Interviewer: The antibody covers a patch of strands and loops on UPF0412 protein YaaI from Salmonella typhimurium. What is that surface like?

The target sequence is: NDHKILGVIAMPRNETNDLTLKIPVCRIVKRIQLTADHGDIELSGASVYFKTARSASQSLNVPSSIKEGQTTGWININSDNDNKRCVSKITFSGHTVNSSDMARLKVIGDD

The starting Fv is: VH: EVQLVQSGAEVKKPGASVKVSCKASGYTSDELAMHWVRQAPGQGLEWIGGIIPIIDETFYRRKFQGRVTMTADTSTSTVYMELSSLRSEDTAVYYCARAKNQASLYFAYWGQGTLVTVSS VL: DVQVTQSPSSLSASVGDRVTITCRSSQSLLDSGGEKELSWYLHKPGKAPQLLIYEASNRASGVPDRFSGSGSGTDFTLTISSLQPEDFATYYCQQTYDLPWTFGQGTKVEIK

The predicted pose of the binder on its target:
């Protein structure tokens, strides 16, 4: 399995809904992991968006808290359709805790 | 506010290489891709590729693969574009450009441009 | 690759004129989230390009309200409602729907 970083999000310290990461290279990924850096992150929701699918998005079951240096377990991006689906953007709702700056949420994909 | 400052003009002979720098002001911008765009005399704008500095991830337009290398020095907030095996048609003004934030793909910020002249 | 084609390639106009520039894409630029991945830039010789319109219809910060963008799918329009002396420049559309990012060939707006 090749793991690729899909992008990095600077998380505001105030709770922010649907903070968007647009991915310049639309990628076919089957699952993602999240890593927090430069602070802790609390999440209240996440969704992935696909470029080519009739169903435009999928809600993700993310942990409510990620400590600095912690990597989550794998979060599946299931496709039951005949069409290949590439991820073009991901949204997160949440905020940074335990940092005077914005924590960075690294998004890691498995293709 | 974000400013992008590029290195000065270059004159090169065919077959040589050129390395152009782009220094960004901005605290958290290392997660955003820095892109390079050029304009040859009398021509339109042409996208070359980009680099995401914090993860050192590059993506190049196919016609430049094998000739272009983009690198980043996050400690100085500087990215570099090196174009090798220069030809006269590589004469152009080269711009670095960047989106406003991670939710955007359009280029909100542009460097001042670096003229690269390739002549025999 | 996604191609974007501008029309016209050039035009002559007077201060105060209404100017319309079109950009046609070889495929739809509407993404799954409903955003239109088309932007417009102004470019003068010796200066960096300047963002005017992003996501088809939103004015960038500091851009006068005489500039407006519209369109969906494959057909997009930049309108300058009353041309000013500083508006004589070359205008480019750009798609950011799929790599490689591509620009239109440009529309040069010249003083009559």
């Amino acid at each position: 399995n090749d793991h690729k970083i899909l992008g990095v999000i600077a998380m505001p310290r105030n709770e922010t809904n649907d903070l968007t990461l647009k991915i310049p290279v639309c990628r076919i990924v089957k699952r993602i992991q999240l890593t927090a850096d430069h602070g802790d992150i609390e999440l209240s929701g996440a969704s992935v968006y696909f470029k080519t699918a009739r169903s435009a998005s999928q809600s993700l079951n993310v942990p409510s808290s990620i400590k600095e240096g912690q990597t989550t377990g794998w979060i599946n991006i299931n496709s039951d359709n005949d069409n290949k689906r590439c991820v073009s953007k991901i949204t997160f709702s949440g905020h940074t805790v335990n940092s005077s700056d914005m924590a960075r949420l690294k998004v890691i994909g498995d293709d | 506010e974000v400013q992008l400052v590029q290195s000065g003009a270059e004159v090169k002979k065919p077959g040589a290489s050129v390395k152009v720098s782009c220094k960004a002001s901005g605290y958290t911008s290392d997660e955003l891709a820095m892109h390079w765009v050029r304009q040859a005399p009398g021509q339109g704008l042409e996208w070359i590729g980009g680099i995401i500095p914090i993860i050192d991830e590059t993506f190049y337009r196919r016609k430049f693969q094998g000739r272009v290398t983009m690198t980043a020095d996050t400690s100085t907030s500087t990215v570099y574009m090196e174009l090798s095996s220069l030809r006269s048609e590589d004469t152009a003004v080269y711009y670095c450009a960047r989106a406003k934030n991670q939710a955007s793909l359009y280029f909100a910020y542009w460097g001042q441009g670096t003229l690269v002249t390739v002549s025999s | 690759d996604v191609q974007v084609t501008q029309s016209p390639s050039s035009l002559s106009a007077s201060v105060g004129d209404r100017v319309t520039i079109t950009c046609r894409s070889s495929q739809s630029l509407l993404d799954s989230g409903g955003e239109k991945e088309l932007s417009w830039y102004l470019h003068k010789p010796g200066k960096a390009p300047q963002l005017l319109i992003y996501e088809a219809s939103n004015r960038a910060s500091g851009v006068p309200d005489r500039f407006s963008g519209s369109g969906s799918g494959t057909d997009f329009t930049l309108t300058i409602s009353s041309l000013q002396p500083e508006d004589f420049a070359t205008y480019y559309c750009q798609q950011t729907y799929d790599l490689p990012w591509t620009f239109g060939q440009g529309t040069k707006v010249e003083i009559k």

Designer: It mixes hydrophobic residues, such as I5, V8, P24 and V25, with the positive charges of K22, R27, K51 and K89. Every structure and outcome here is computed, not measured. Numbering is sequential along each chain; antibody residues are marked VH or VL, and unmarked residues belong to the target.

Interviewer: The first candidate has VH A33S and VH N101D, where neither original residue keeps a steady contact. What happens?

Designer: The pair is predicted to be helpful and becomes the current lead. VH S33 only grazes P24, and VH D101 makes no lasting contact, so the contacts do not explain the gain.

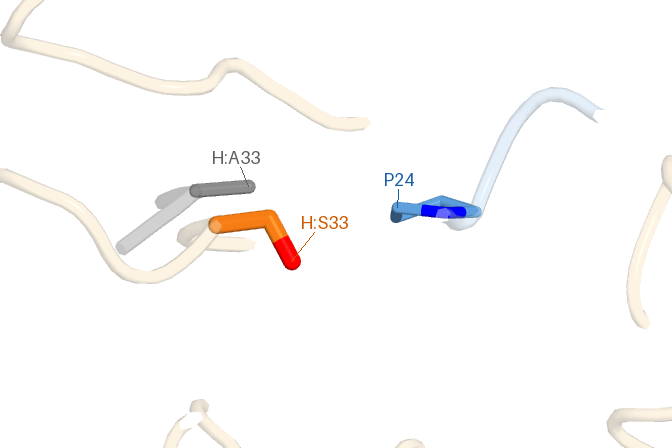
VH A33S near target P24, with the old side chain gray, the new one orange and the target blue. Dashes in these pictures mark polar contacts in a single prediction; the text counts only contacts that most of the models share.

Interviewer: VH E57 forms a salt bridge with R27, as VL E35 does with K22 and K89. What about VH E57D with VL E35D?

Designer: They are predicted to be slightly helpful, and both carry forward. The shorter acids keep those bridges, perhaps with less flexibility to lose on binding.

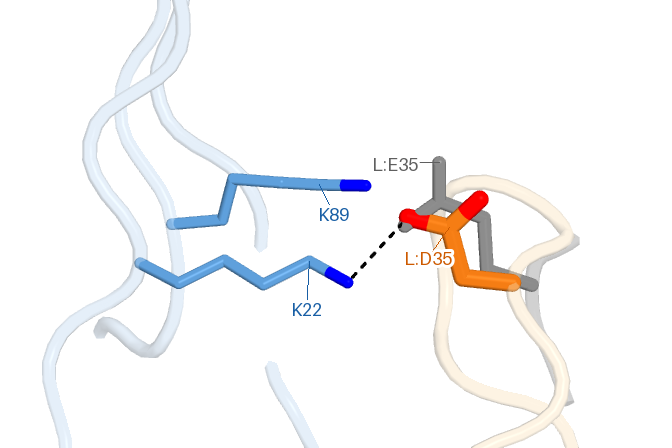
VL E35D beside target K22 and K89.

Interviewer: Next come VH L32A, VL L99V and VL W101Y. VH L32 has no stable contact, VL L99 rests on V25, and VL W101 lies against P24.

Designer: Predicted to be helpful, all three join the current lead. VH A32 still lacks a partner, VL V99 keeps V25, and VL Y101 stays against P24 while hydrogen bonding to its backbone. Elsewhere, VH I52 reaches P24 and VH Q102 bonds to the T20 backbone, though VL D31 loses a bridge to K89. Smaller side chains may let the loops settle better, but no single substitution can take the credit.

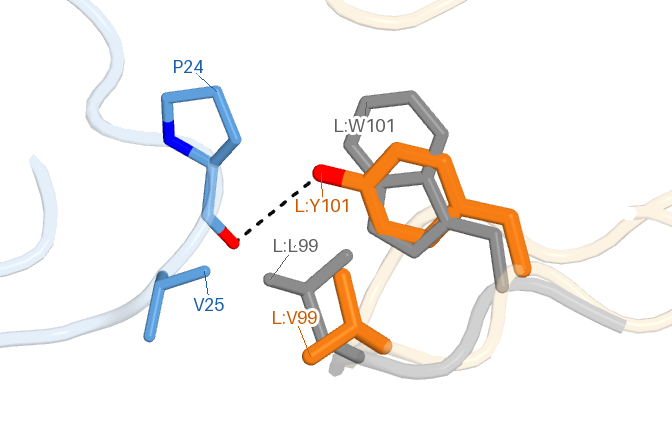
VL L99V and VL W101Y with target P24 and V25.

Interviewer: What if VL V99L alone restores leucine where valine meets V25?

Designer: That is predicted to be harmless but no gain, so valine stays. Leucine touches both P24 and V25, while the VL Y101 hydrogen bond and the VH Q102 contact with I9 disappear. Either aliphatic residue seems to suit this spot.

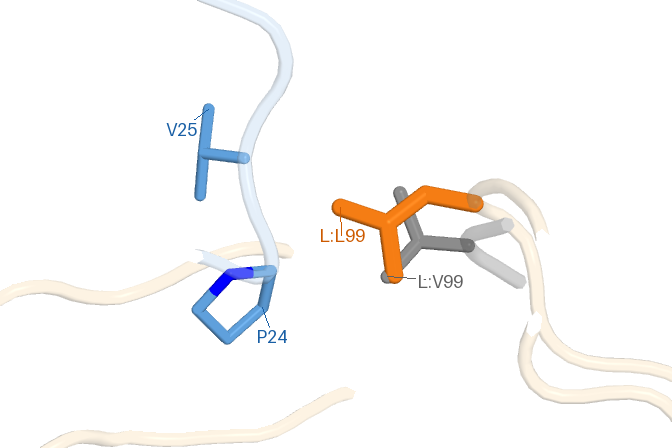
VL V99L next to target P24 and V25.

Interviewer: In the current lead, VH E31 touches V8 and pairs with R104, while VH A103 sits on T20. How do VH E31K and VH A103L fare?

Designer: They are predicted to be very harmful and are dropped. The V8 and T20 contacts survive, but lysine puts a positive charge near R104. VH D57 loses a bridge to K4, and VH Q102 loses I9 and its T20 bond. Repulsion is a plausible cause, though the bulkier leucine could also displace its loop.

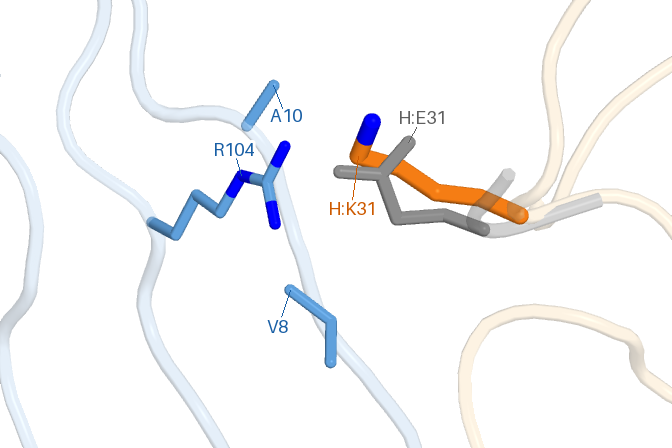
VH E31K with target V8, A10 and R104.

Interviewer: And VH E31V, replacing that same partner of V8 and R104?

Designer: The prediction is neutral, leaving the current lead unchanged. Valine keeps V8, and neighbouring VH D30 takes over the R104 bridge, which may compensate. VL D31 also regains K89, while VL Y101 loses its hydrogen bond.

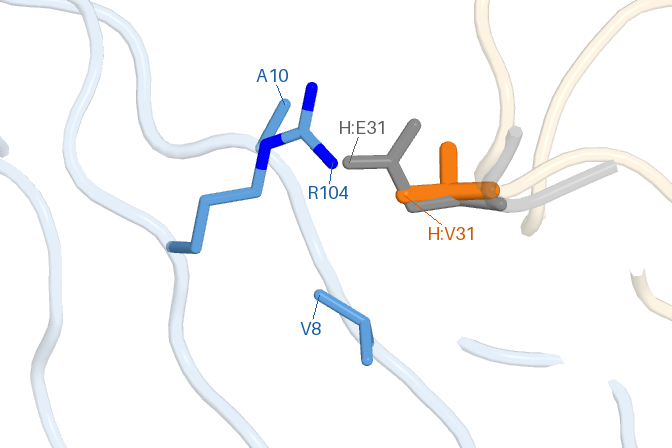
VH E31V with target V8, A10 and R104.

Interviewer: VH I55 leans on I5, and VL S32 bonds to the F50 backbone. What do VH I55V and VL S32D do?

Designer: They are predicted to be harmless, without earning a place. Valine keeps I5, while aspartate touches Y49 and F50 and bonds to S88 and the F50 and K51 backbones. Losses at VH Q102 and VL Y101 may offset those additions.

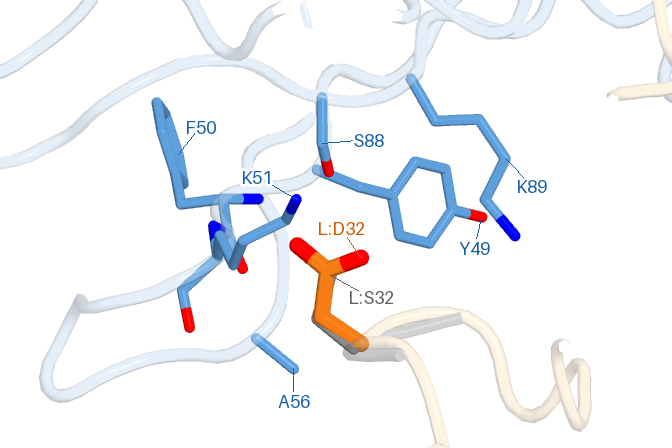
VL S32D among target Y49, F50, K51, A56, S88 and K89.

Interviewer: Consider VH Q102L with VH L105V. The glutamine touches I9 and L21 and bonds to the T20 and K22 backbones; VH L105 covers K22 and P24.

Designer: This candidate is predicted to be very harmful and is set aside. VH L102 lies against I9, T20 and L21 and keeps the main-chain bond to K22, but its side chain cannot bond to T20. VH V105 keeps both partners. Salt bridges vanish between VH E31 and R104, VH D57 and R27, and VL E55 and K22. Losing a polar anchor may shift the interface, although the valine could contribute.

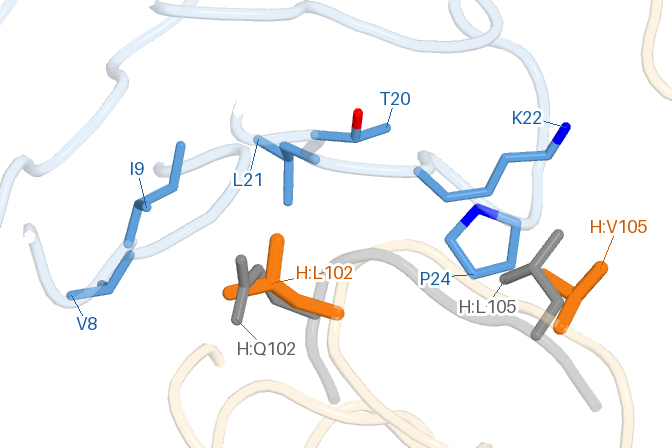
VH Q102L and VH L105V with target V8, I9, T20, L21, K22 and P24.

Interviewer: What about VH Q102H at that same site, together with VH F59L, where phenylalanine spans P24 and V25?

Designer: The combination is predicted to be harmful, so neither is kept. Histidine preserves I9 and the backbone bonds but loses L21. Leucine reaches only V25, and VL V99 slips off that residue. Thinner hydrophobic packing is a likely cost.

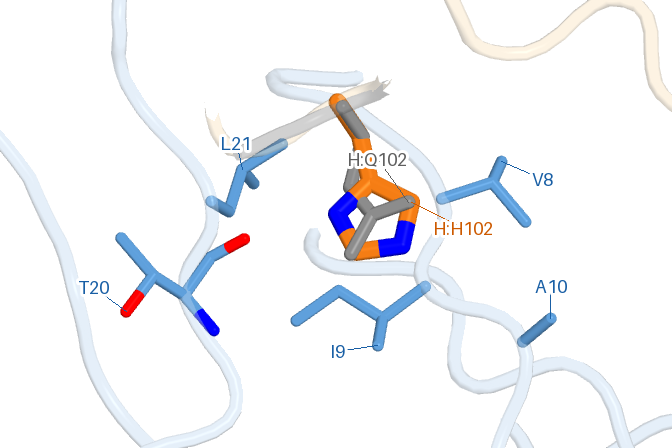
VH Q102H with target V8, I9, A10, T20 and L21.

Interviewer: Another candidate combines VH E31M, VH I52M and VH D57E. The old residues meet V8 and R104, P24, and K4 and R27, respectively.

Designer: Together they are predicted to be neutral, and the current lead stands. VH M31 lies along V8, I9 and R104, VH M52 keeps P24, and VH E57 bridges only to K4. Added packing may balance the lost salt bridges and other contacts.

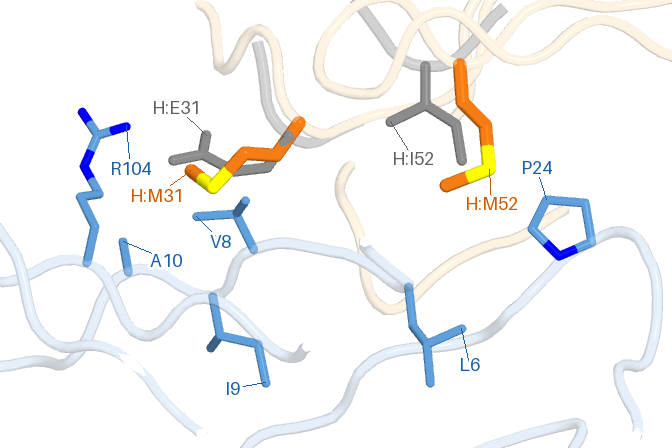
VH E31M and VH I52M with target L6, V8, I9, A10, P24 and R104.

Interviewer: VL Y101 touches P24 and bonds to its backbone. What follows from VL Y101I?

Designer: It is predicted to be harmless, though it is not adopted. Isoleucine has no persistent contact, and some bridges to K4 and K22 go, while VL V99 picks up P24. The tyrosine's hydrogen bond therefore looks dispensable.

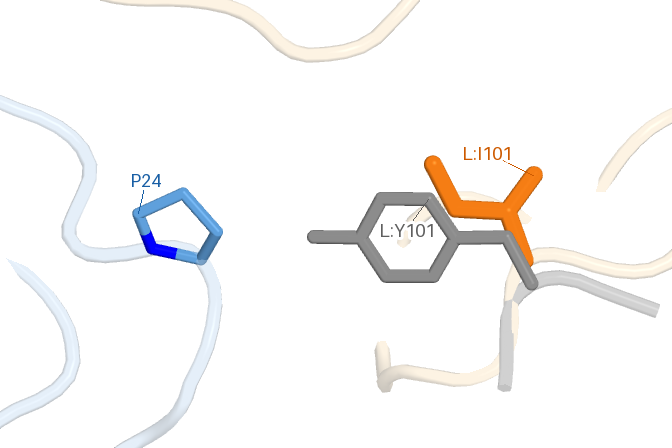
VL Y101I near target P24.

Interviewer: And VH L105Q, where leucine lies across K22 and P24?

Designer: No real change is predicted, so leucine remains. Glutamine keeps K22 but gives up P24. VL V99 again reaches that proline, possibly covering the loss.

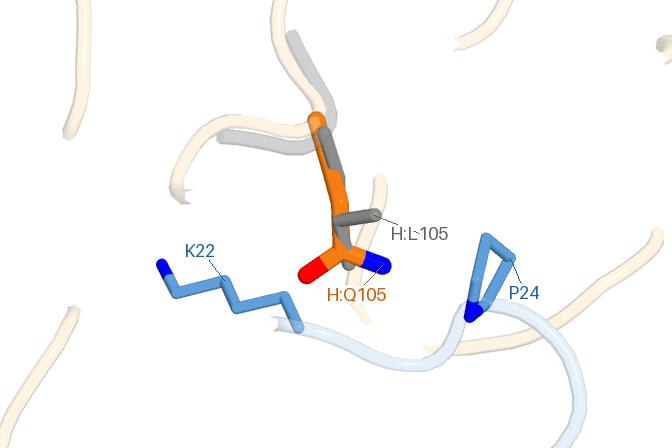
VH L105Q beside target K22 and P24.

Interviewer: What does VH Q102T do, given glutamine's contacts with I9, L21 and the T20 and K22 backbones?

Designer: Threonine is predicted to be slightly helpful and enters the current lead. It keeps all of those except I9. VH A103 gains a main-chain bond to T20 and VL D31 bridges to K89, while the VL Y101 bond goes. A shorter polar side chain may draw the loop closer to the target strand.

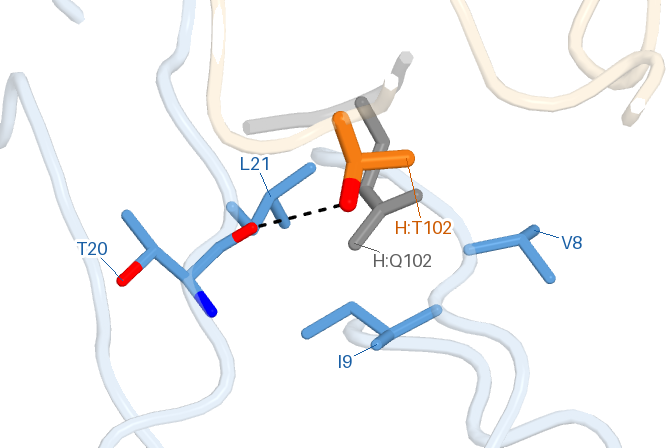
VH Q102T with target V8, I9, T20 and L21.

Interviewer: Suppose VH F59L comes with VL S32Y, changing the residues that cover P24 and V25 and bond to the F50 backbone.

Designer: That pairing is predicted to be harmful and is discarded. Tyrosine lies along K51, T52 and A53, trading the F50 bond for a main-chain bond to K51. Leucine merely brushes V25, VH I52 loses P24, and VH D57 loses R27. Both candidates containing VH F59L suffer, which suggests the ring matters, though neither isolates it.

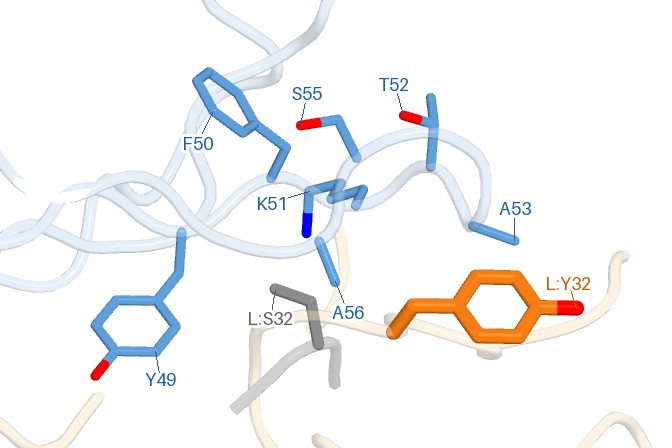
VL S32Y among target Y49, F50, K51, T52, A53, S55 and A56.

Interviewer: How about VH E31F with VH T102Q? The glutamate meets V8 and R104, and the threonine meets T20, L21 and K22.

Designer: They are predicted to be harmless overall, with no reason to keep them. Phenylalanine spreads over V8, I9, A10 and R104. Glutamine holds threonine's contacts, but VH A103 loses its T20 bond, and bridges to R27 and K89 are lost. Broader packing may make up the difference.

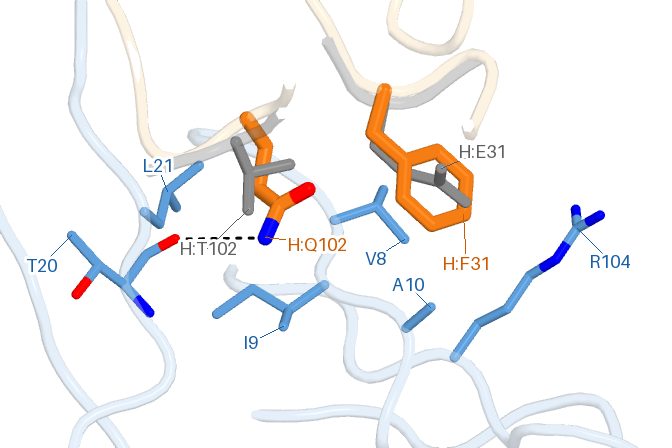
VH T102Q and VH E31F with target V8, I9, A10, T20, L21 and R104.

Interviewer: Which design comes out best overall?

Designer: The one carrying VH L32A, VH A33S, VH E57D, VH N101D, VH Q102T, VL E35D, VL L99V and VL W101Y. It is predicted to be far better than the start, with a confidently modelled interface.

Its sequence is: VH: EVQLVQSGAEVKKPGASVKVSCKASGYTSDEASMHWVRQAPGQGLEWIGGIIPIIDDTFYRRKFQGRVTMTADTSTSTVYMELSSLRSEDTAVYYCARAKDTASLYFAYWGQGTLVTVSS VL: DVQVTQSPSSLSASVGDRVTITCRSSQSLLDSGGDKELSWYLHKPGKAPQLLIYEASNRASGVPDRFSGSGSGTDFTLTISSLQPEDFATYYCQQTYDVPYTFGQGTKVEIK

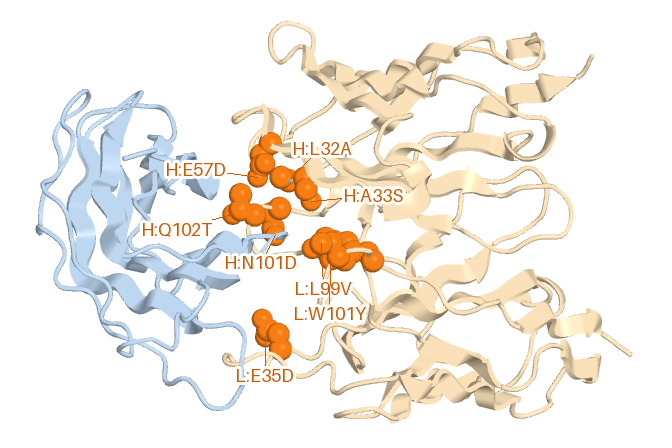
The final complex, with the target pale blue, the binder pale orange and side chains that differ from the start as orange spheres.

Interviewer: So what does this target want from a binder?

Designer: The predictions favor a VH loop paired with the backbone from T20 to K22, with a compact hydrogen-bonding residue at VH 102 and alanine retained at VH 103. They favor hydrophobic cover for P24 and V25, probably aromatic at VH 59, supported by VH I52 and valine or leucine at VL 99.

Acids meet the surrounding charges: VL 35, VL 37 and VL 55 at K22, VL 31 and VL 35 at K89, VL 98 at K51, and VH 57 at K4 and R27. VH 31 accepts acidic or hydrophobic side chains, and VH 105 and VL 101 tolerate some change. On the evidence of combined substitutions only, the predictions argue against lysine at VH 31, histidine at VH 102, and leucine at VH 59, VH 102 or VH 103.